The target is a DUF6894 domain-containing protein from Bradyrhizobium, of which the sequence shown may be a single domain.

Target sequence: MALYYFDTRDNDYFVPDDIGVEIATFDQVKLAASQAMADFAKDVLPGSVVRILSIEVRDSSGPVLRVVLRFEIEHQLAH

Starting minibinder sequence: MEELSREEMRRYVRLVLKEAGLREFQVAVQVMGFRFRVYEEPDRYIIEFSVRGNRVLVTLRLEGDRVRGDMTIFYPDGSVLEASETFKRLLR

Predicted starting complex, target first:
């Protein structure tokens, strides 16, 4: 078990994690971060035109994983 | 009496979930932003949200230098989980 902190960023809005979560393996950290990004996107992307989301995971030694989703709706002109 | 910020409310919700052993809900609450419905009453905050179809209700009461959190999770199958914890008030 190691303690991992899941900081989140939604465009310019940053929410640090000051509690952390104990997770046994780094594979489980990747799964947790990926699942959290899916939850994040479902919550905030409907109605968005441009949005950049990240989950920035760190341990006692510093950053270990960053999950990023760049979302954009592009209008296309039909020919 | 001092008020809780939205960030403090999220932290207490995460602490109740931690003590209940609900790691997946802890991470989900971290990414939730301000999707909490918050009802402010004279002696408590009532916080309501959903995670992956589970309804969560948390009541936070300020009791001097401590915060009491009472949590109920309503699962889709009709079952319920309840937890209560008291924390020393976290200051920044």
């Amino acid at each position: 078990m190691a303690l991992y902190y899941f900081d989140t960023r939604d465009n310019d809005y940053f929410v640090p994690d000051d509690i952390g979560v104990e997770i046994a393996t780094f594979d489980q950290v990747k799964l947790a971060a990926s699942q959290a990004m899916a939850d994040f996107a479902k919550d905030v992307l409907p109605g968005s035109v441009v949005r950049i989301l990240s989950i920035e995971v760190r341990d006692s030694s510093g950053p270990v994983l960053r999950v990023v989703l760049r979302f954009e709706i592009e209008h296309q002109l039909a020919h | 009496m001092e008020e809780l910020s939205r960030e403090e409310m999220r932290r207490y919700v995460r602490l109740v979930l931690k003590e209940a052993g609900l790691r997946e809900f802890q991470v989900a609450v971290q990414v939730m932003g301000f999707r909490f419905r918050v009802y402010e009453e004279p002696d408590r905050y009532i916080i309501e949200f959903s995670v992956r179809g589970n309804r969560v209700l948390v009541t936070l009461r300020l009791e001097g230098d401590r915060v009491r959190g009472d949590m109920t999770i309503f699962y889709p199958d009709g079952s319920v989980l309840e937890a209560s914890e008291t924390f020393k008030r976290l200051l920044r």

All structures and binding outcomes described here are computational predictions, and none has been measured.

The first trial makes the replacements K18D and Q30M in the starting binder. K18, in helix 1, only grazes target I19, whereas Q30, in helix 2, hydrogen bonds to the backbone of target F6 and V15 and rests against F6 and D17. The pair is expected to reduce affinity sharply, leaving the starting design as the incumbent. The variant cannot be placed reliably on the target. Methionine cannot reproduce glutamine's hydrogen bonding, and aspartate may be repelled by target D17 and D18, so either could be responsible.

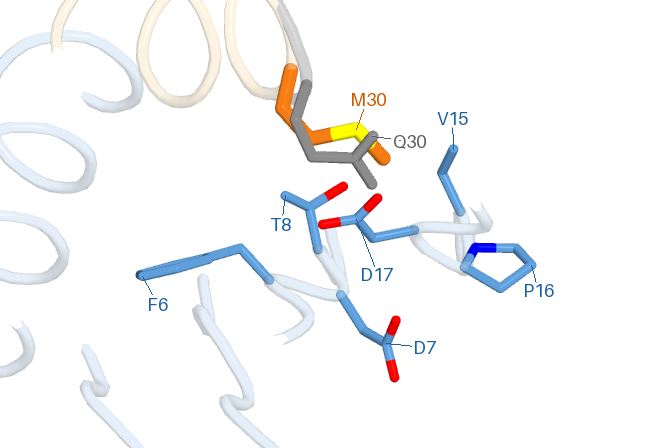
Q30M beside target F6, V15 and D17, with the old side chain in gray, the new one in orange and target residues in blue. Each close-up shows one of several predicted models, with close polar atoms joined by dashes; only those that persist from model to model count as bonds in the text.

The second trial combines R23Y, Q26V and F34R. In helix 2, R23 and Q26 both lie against target V21, and R23 also hydrogen bonds to the backbone of target E22; the loop residue F34 touches target Y13. This combination is expected to enhance affinity and becomes the incumbent. Y23 spreads across target V21, I23, Q28 and A32, V26 retains V21, and R34 finds no lasting partner. Binder V27 loses target V21, while binder K18 now meets target I19 and hydrogen bonds to the backbone of I19 and G20. Broader coverage of this largely nonpolar patch plausibly helps, although no replacement is tested alone.

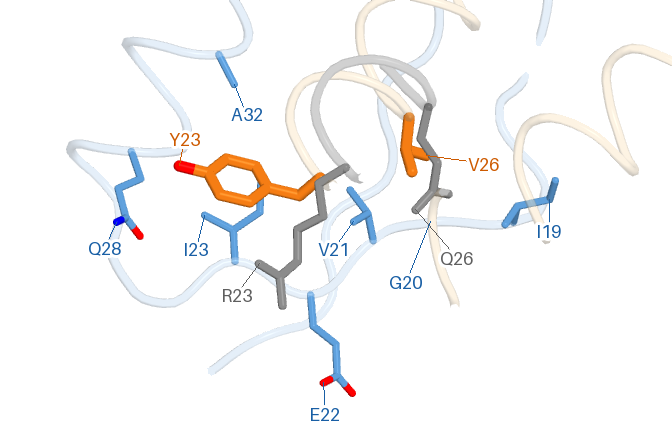
R23Y and Q26V with target V21, E22, I23, Q28 and A32.

Y23G and Q30K follow, removing the ring that covers the target's V21 patch and the amide that bonds to its F6 and V15 backbone. Predicted affinity falls, and the incumbent stays. G23 hardly reaches target V21. K30 keeps the V15 bond and D17 contact and adds a hydrogen bond to target T8, but loses the bond to F6. Glycine offers little surface to bury and tends to destabilize helices, which may outweigh gains such as a bond from the binder's G33 backbone to target D43.

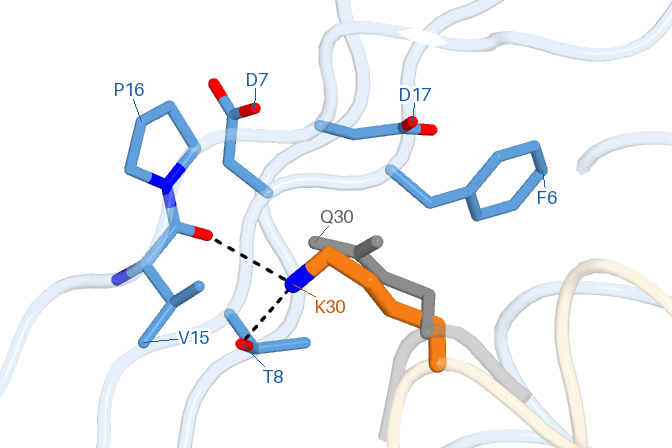
Q30K among target F6, T8, V15 and D17.

The fourth trial introduces R11L, R14Y and Y23D. In helix 1, R11 forms a salt bridge with target D18 and touches I19, and R14 pairs with target D17; Y23 covers the target's V21 patch. A large reduction in affinity is expected, and the variant is discarded. No dependable complex emerges. The replacements remove positive charges facing an acidic loop and put a negative one against nonpolar residues, both probably unfavorable.

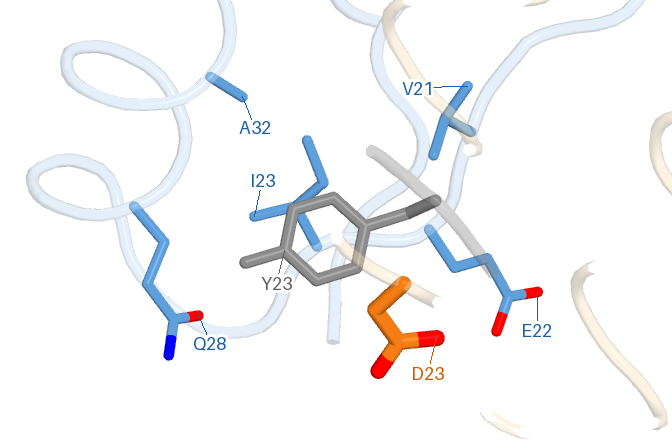
Y23D next to target V21, I23, Q28 and A32.

Next come K18A, Y23W and Q30E. In the incumbent, K18 bonds to the target backbone at I19 and G20, Q30 does so at F6 and V15, and Y23 lies over target V21, I23, Q28 and A32. These replacements are expected to reduce affinity greatly and are not kept. With the binding arrangement uncertain, the reasons are conjectural: alanine and charged glutamate lack side-chain donors for backbone carbonyls, and tryptophan may fit poorly where tyrosine sits.

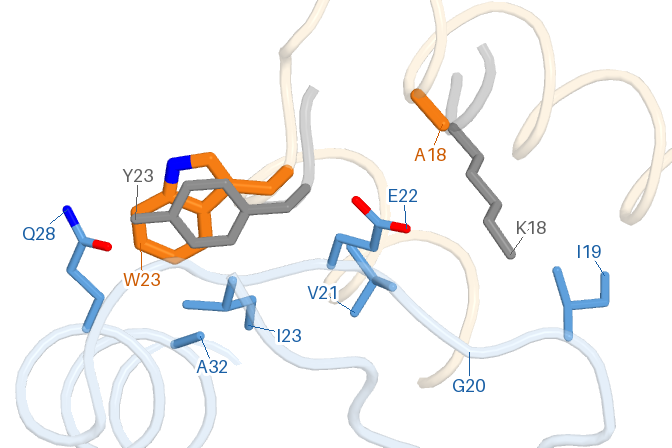
Y23W and K18A with target I19, G20, V21, I23 and A32.

The sixth trial pairs Q30F, at the glutamine bonded to the target backbone, with R35N, at a loop arginine that forms a salt bridge with target D43. Predicted affinity drops steeply, so the incumbent stands. The variant has no well-defined position on the target. A bulky ring without a hydrogen-bond donor seems ill suited to the glutamine's site, and the short, neutral asparagine cannot preserve the salt bridge.

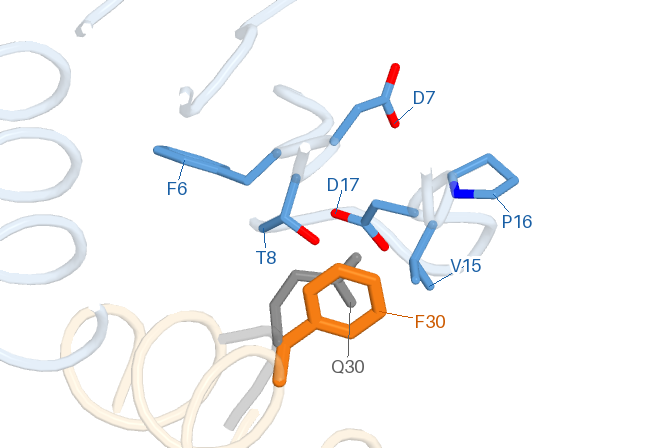
Q30F beside target F6, T8, V15 and D17.

In the seventh trial the replacements are V27W and R52Y. V27, in helix 2, sits against target F6 and A32, while the loop residue R52 touches target Q35 and pairs with D39. Together they are expected to reduce affinity severely, and neither is retained. No trustworthy contacts can be assigned. Tryptophan may be too large for the space around target F6, although losing the charge opposite D39 could matter as much.

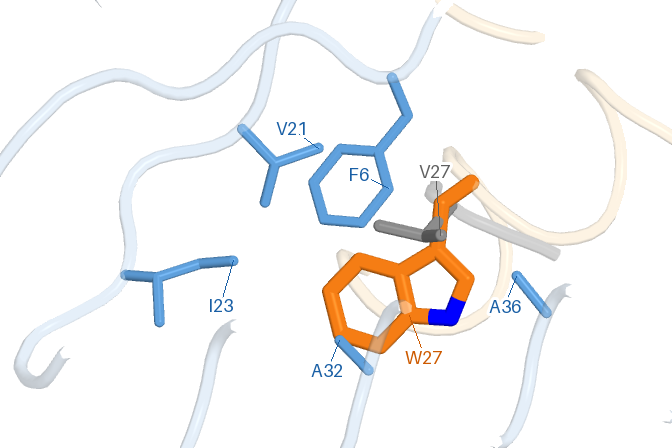
V27W with target F6, V21, I23, A32 and A36.

The eighth trial makes R11Y and V27I, altering the arginine that engages target D18 and I19 and the valine against target F6 and A32. Enhanced affinity is expected, and this variant takes over as the incumbent. Y11 lies against D18 and I19, and I27 contacts F6 and V21. Binder R14 now forms salt bridges with both target D17 and D18, while binder Y23 loses target Q28. Isoleucine's extra carbon may fill the nonpolar site better, and R14 may compensate for the salt bridge given up at position 11.

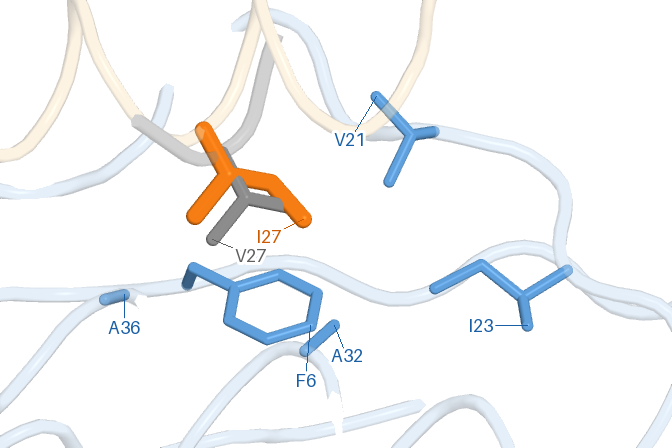
V27I with target F6, V21, I23, A32 and A36.

Y11A, R14F and R35Y are then applied together. Y11 and R14 between them cover target D17, D18 and I19, and R35 pairs with target D43. The expected result is a large loss of affinity, leaving the incumbent unchanged. The complex cannot be modelled with confidence. Aromatic rings cannot supply the charge that the target's aspartates appear to favor, and alanine probably leaves part of the loop uncovered.

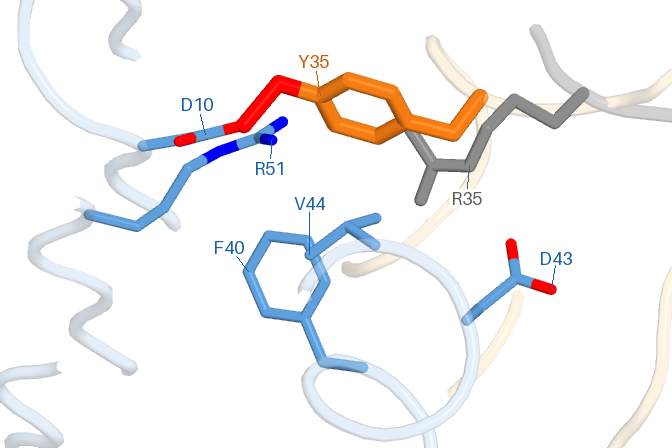
R35Y near target F40, D43 and V44.

The tenth trial makes L22A in a binder loop and I47V in strand 2, where neither original residue has a persistent contact with the target. The pair is expected to reduce affinity and is set aside. The new residues also stay off the target, although binder V31 gains target D39 and the G33 backbone bonds to target D43. The contacts do not explain the decline; smaller side chains might support the binder's own fold less well.

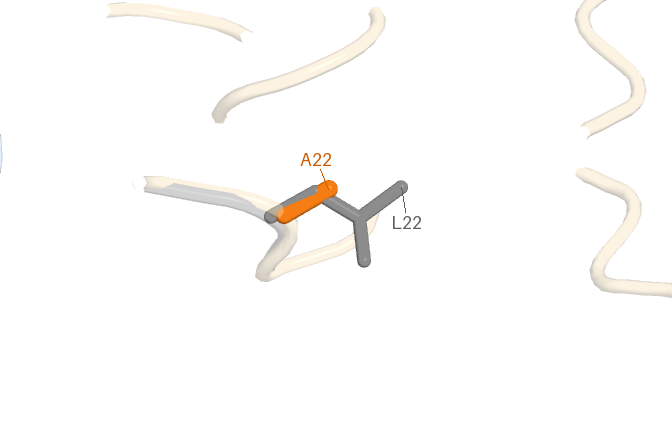
L22A, with no target residue close enough to be drawn.

The eleventh trial combines Y11I, I27V and R35K. The old residues touch, respectively, target D18 and I19, target F6 and V21, and target D43. Affinity is predicted to decrease, and the incumbent holds. I11 reaches only I19, V27 exchanges V21 for A32, and K35 preserves the D43 salt bridge. Binder R14 also loses target D18 and I19. Thinner coverage of the target loop from D18 to V21 seems a likelier cause than the lysine.

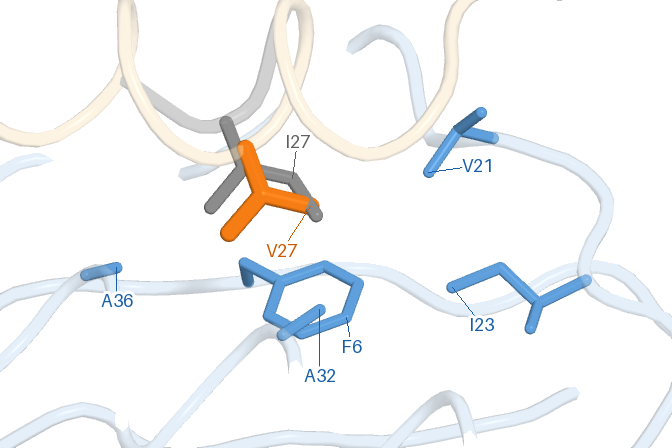
I27V among target F6, V21, I23, A32 and A36.

F25L, in helix 2, and S50D, in strand 2, replace binder residues that do not consistently meet the target. They are expected to reduce affinity and are not carried forward. Neither new side chain engages the target, but binder R14 loses target D18, Y23 loses I23, and R52 no longer rests on Q35, while binder Q30 and V31 gain target T8 and D39, respectively. The effect is presumably indirect, through altered helix packing or added negative charge near an acidic partner.

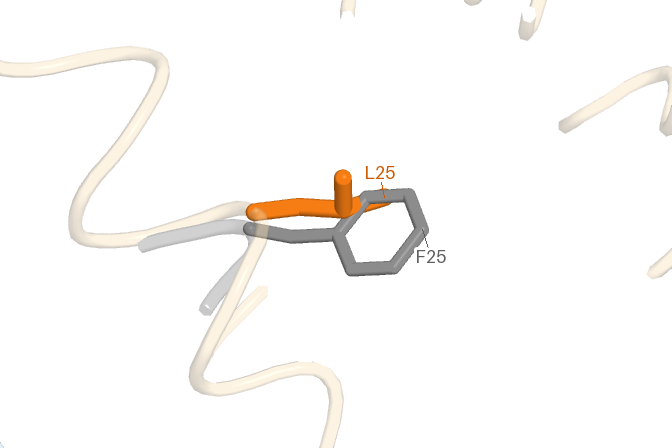
F25L, with no target residue near enough to appear.

The thirteenth trial introduces R14K and Q30H. R14 pairs with target D17 and D18 and touches I19, while Q30 bonds to the backbone of target F6 and V15. Lower affinity is expected, so the incumbent remains. H30 keeps these backbone bonds and lies against V15 and D17; K14 keeps D18 and I19 but loses D17. Arginine's broad charged group may span neighboring aspartates better than lysine, though a cost from histidine cannot be excluded.

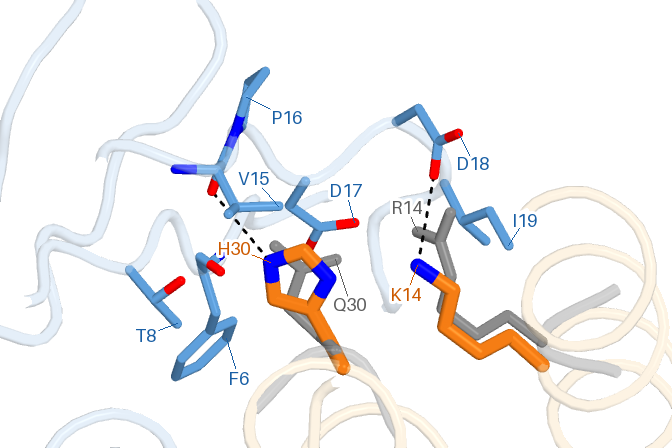
Q30H and R14K with target F6, V15, D17, D18 and I19.

The same positions next receive R14H and Q30N, again changing the partners of the target's D17 and D18 side chains and its F6 and V15 backbone. This pair is expected to reduce affinity drastically and is dropped. No credible binding arrangement is obtained. Histidine is mostly uncharged at neutral pH, and asparagine, one carbon shorter than glutamine, may hold its amide too far from the target backbone.

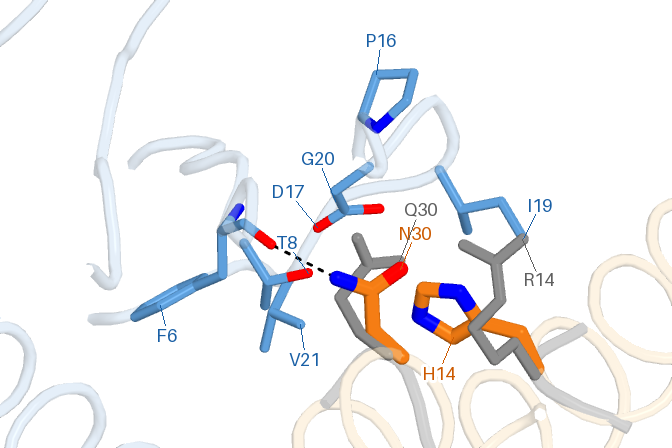
Q30N and R14H with target F6, T8, P16, D17 and I19.

The fifteenth trial makes Y11F, V31N and M32F. Y11 rests on target D18 and I19; in helix 2, V31 contacts target A36 and F40, and M32 brushes target D43. Predicted affinity declines, and the incumbent is kept. F11 preserves the tyrosine's contacts, N31 retains only F40, and F32 has no stable partner. Binder Q30 trades its backbone bond at target F6 for one at P16. A polar residue on the nonpolar face of the target helix is a plausible cause, but its effect is not isolated.

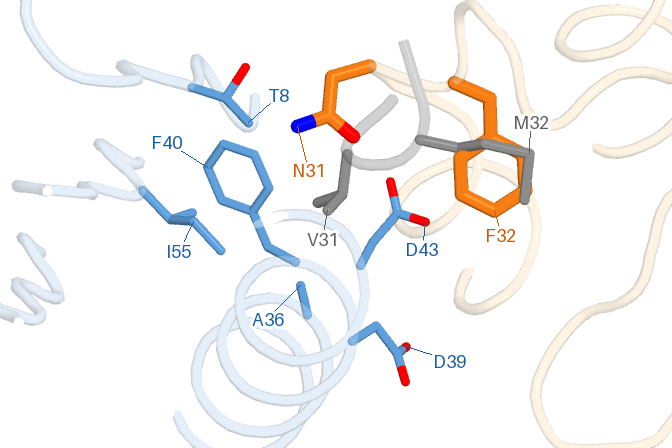
V31N and M32F beside target A36, D39, F40 and D43.

I27V is then paired with R92N. I27 touches target F6 and V21, whereas R92, at the binder's C terminus, has no regular contact with the target. The replacements are expected to reduce affinity and are rejected. V27 keeps F6 but loses V21, N92 remains uninvolved, and the other contacts are unchanged. This suggests that isoleucine's reach to V21 matters, although removing the terminal positive side chain could also contribute.

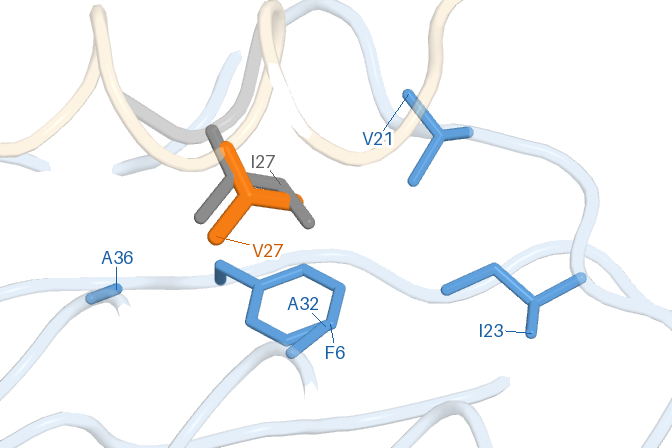
I27V beside target F6, V21, I23, A32 and A36.

The seventeenth trial combines Y23R with Q30A, replacing the ring on target V21 and I23 and the amide bonded to the target's F6 and V15 backbone. Much lower affinity is predicted, and the incumbent is unaffected. R23 still contacts V21 and I23, but A30 makes no sustained contact, and binder R14 loses target D18. Because arginine at position 23 is compatible with the starting interface, the missing hydrogen bonds at position 30 are the more likely source of so large a decline.

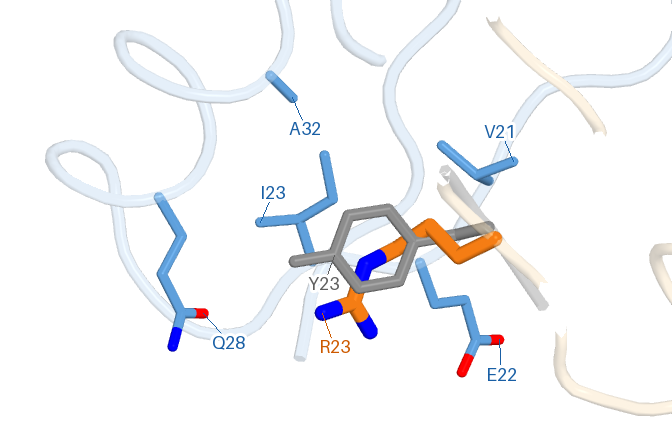
Y23R with target V21, E22, I23, Q28 and A32.

The eighteenth trial makes Y11R, V26A and I27V. Y11 lies on target D18 and I19, V26 on target V21, and I27 on target F6 and V21. The set is expected to reduce affinity and is not adopted. R11 forms a salt bridge with D18 and keeps I19, but binder R14 loses both partners. A26 scarcely meets V21, and V27 contacts only F6. The restored salt bridge apparently just substitutes for that of R14, while target V21 is left less well covered.

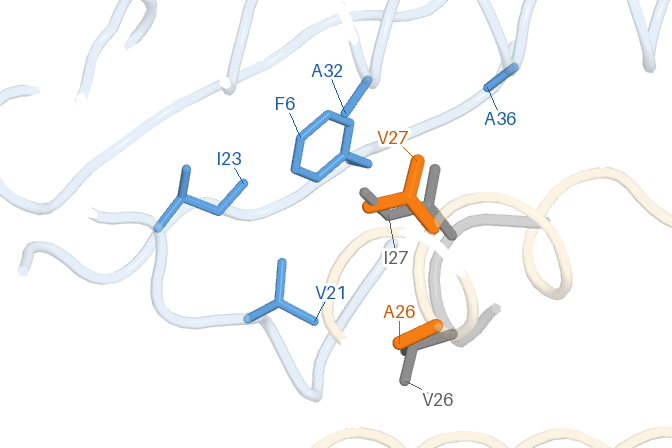
I27V and V26A with target F6, V21, I23 and A32.

The best design overall is that of the eighth trial, which carries R11Y, R23Y, Q26V, V27I and F34R. Its interface is predicted with confidence, and these replacements together are expected to enhance affinity greatly over the starting design.

Final sequence: MEELSREEMRYYVRLVLKEAGLYEFVIAVQVMGRRFRVYEEPDRYIIEFSVRGNRVLVTLRLEGDRVRGDMTIFYPDGSVLEASETFKRLLR

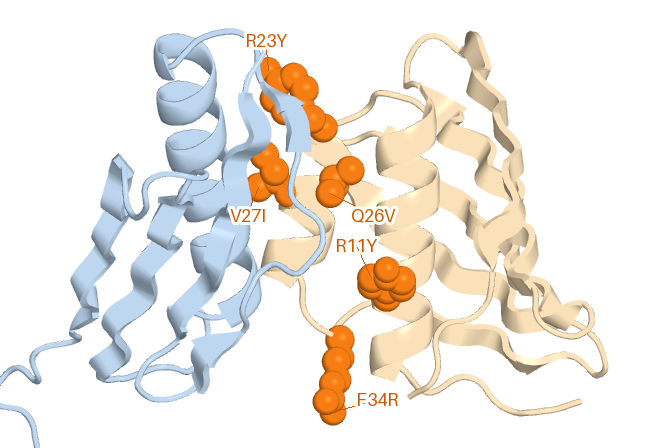
The whole final complex, with the target in pale blue, the binder in pale orange and the side chains that differ from the start as orange spheres.

The predictions favor a binder that combines closely fitted nonpolar packing with hydrogen bonds to the target backbone and positive charge opposite its aspartates. On helix 2, they favor tyrosine at 23 over target V21 and I23, valine at 26 on V21, isoleucine at 27 against F6 and V21, and valine at 31 against A36 and F40. Position 30 appears to need a donor long enough to reach the backbone of target F6 and V15, as glutamine does; variants with lysine or histidine, which keep some or all of that bonding, lose less predicted affinity than the others altered there.

On helix 1, the favored arrangement has an aromatic ring at 11 and leucine at 15 against target I19, arginine at 14 spanning target D17 and D18, and lysine at 18 bonded to the backbone of target I19 and G20. Binder R35 and R52 complete the interface by pairing with target D43 and D39. The predictions disfavor stripping away these salt bridges, adding acidic residues, shrinking the side chains around target V21, or placing very bulky rings at 27 or 30, and even replacements outside the interface can be costly. Since every trial changes several residues, the preference at any single position remains an inference.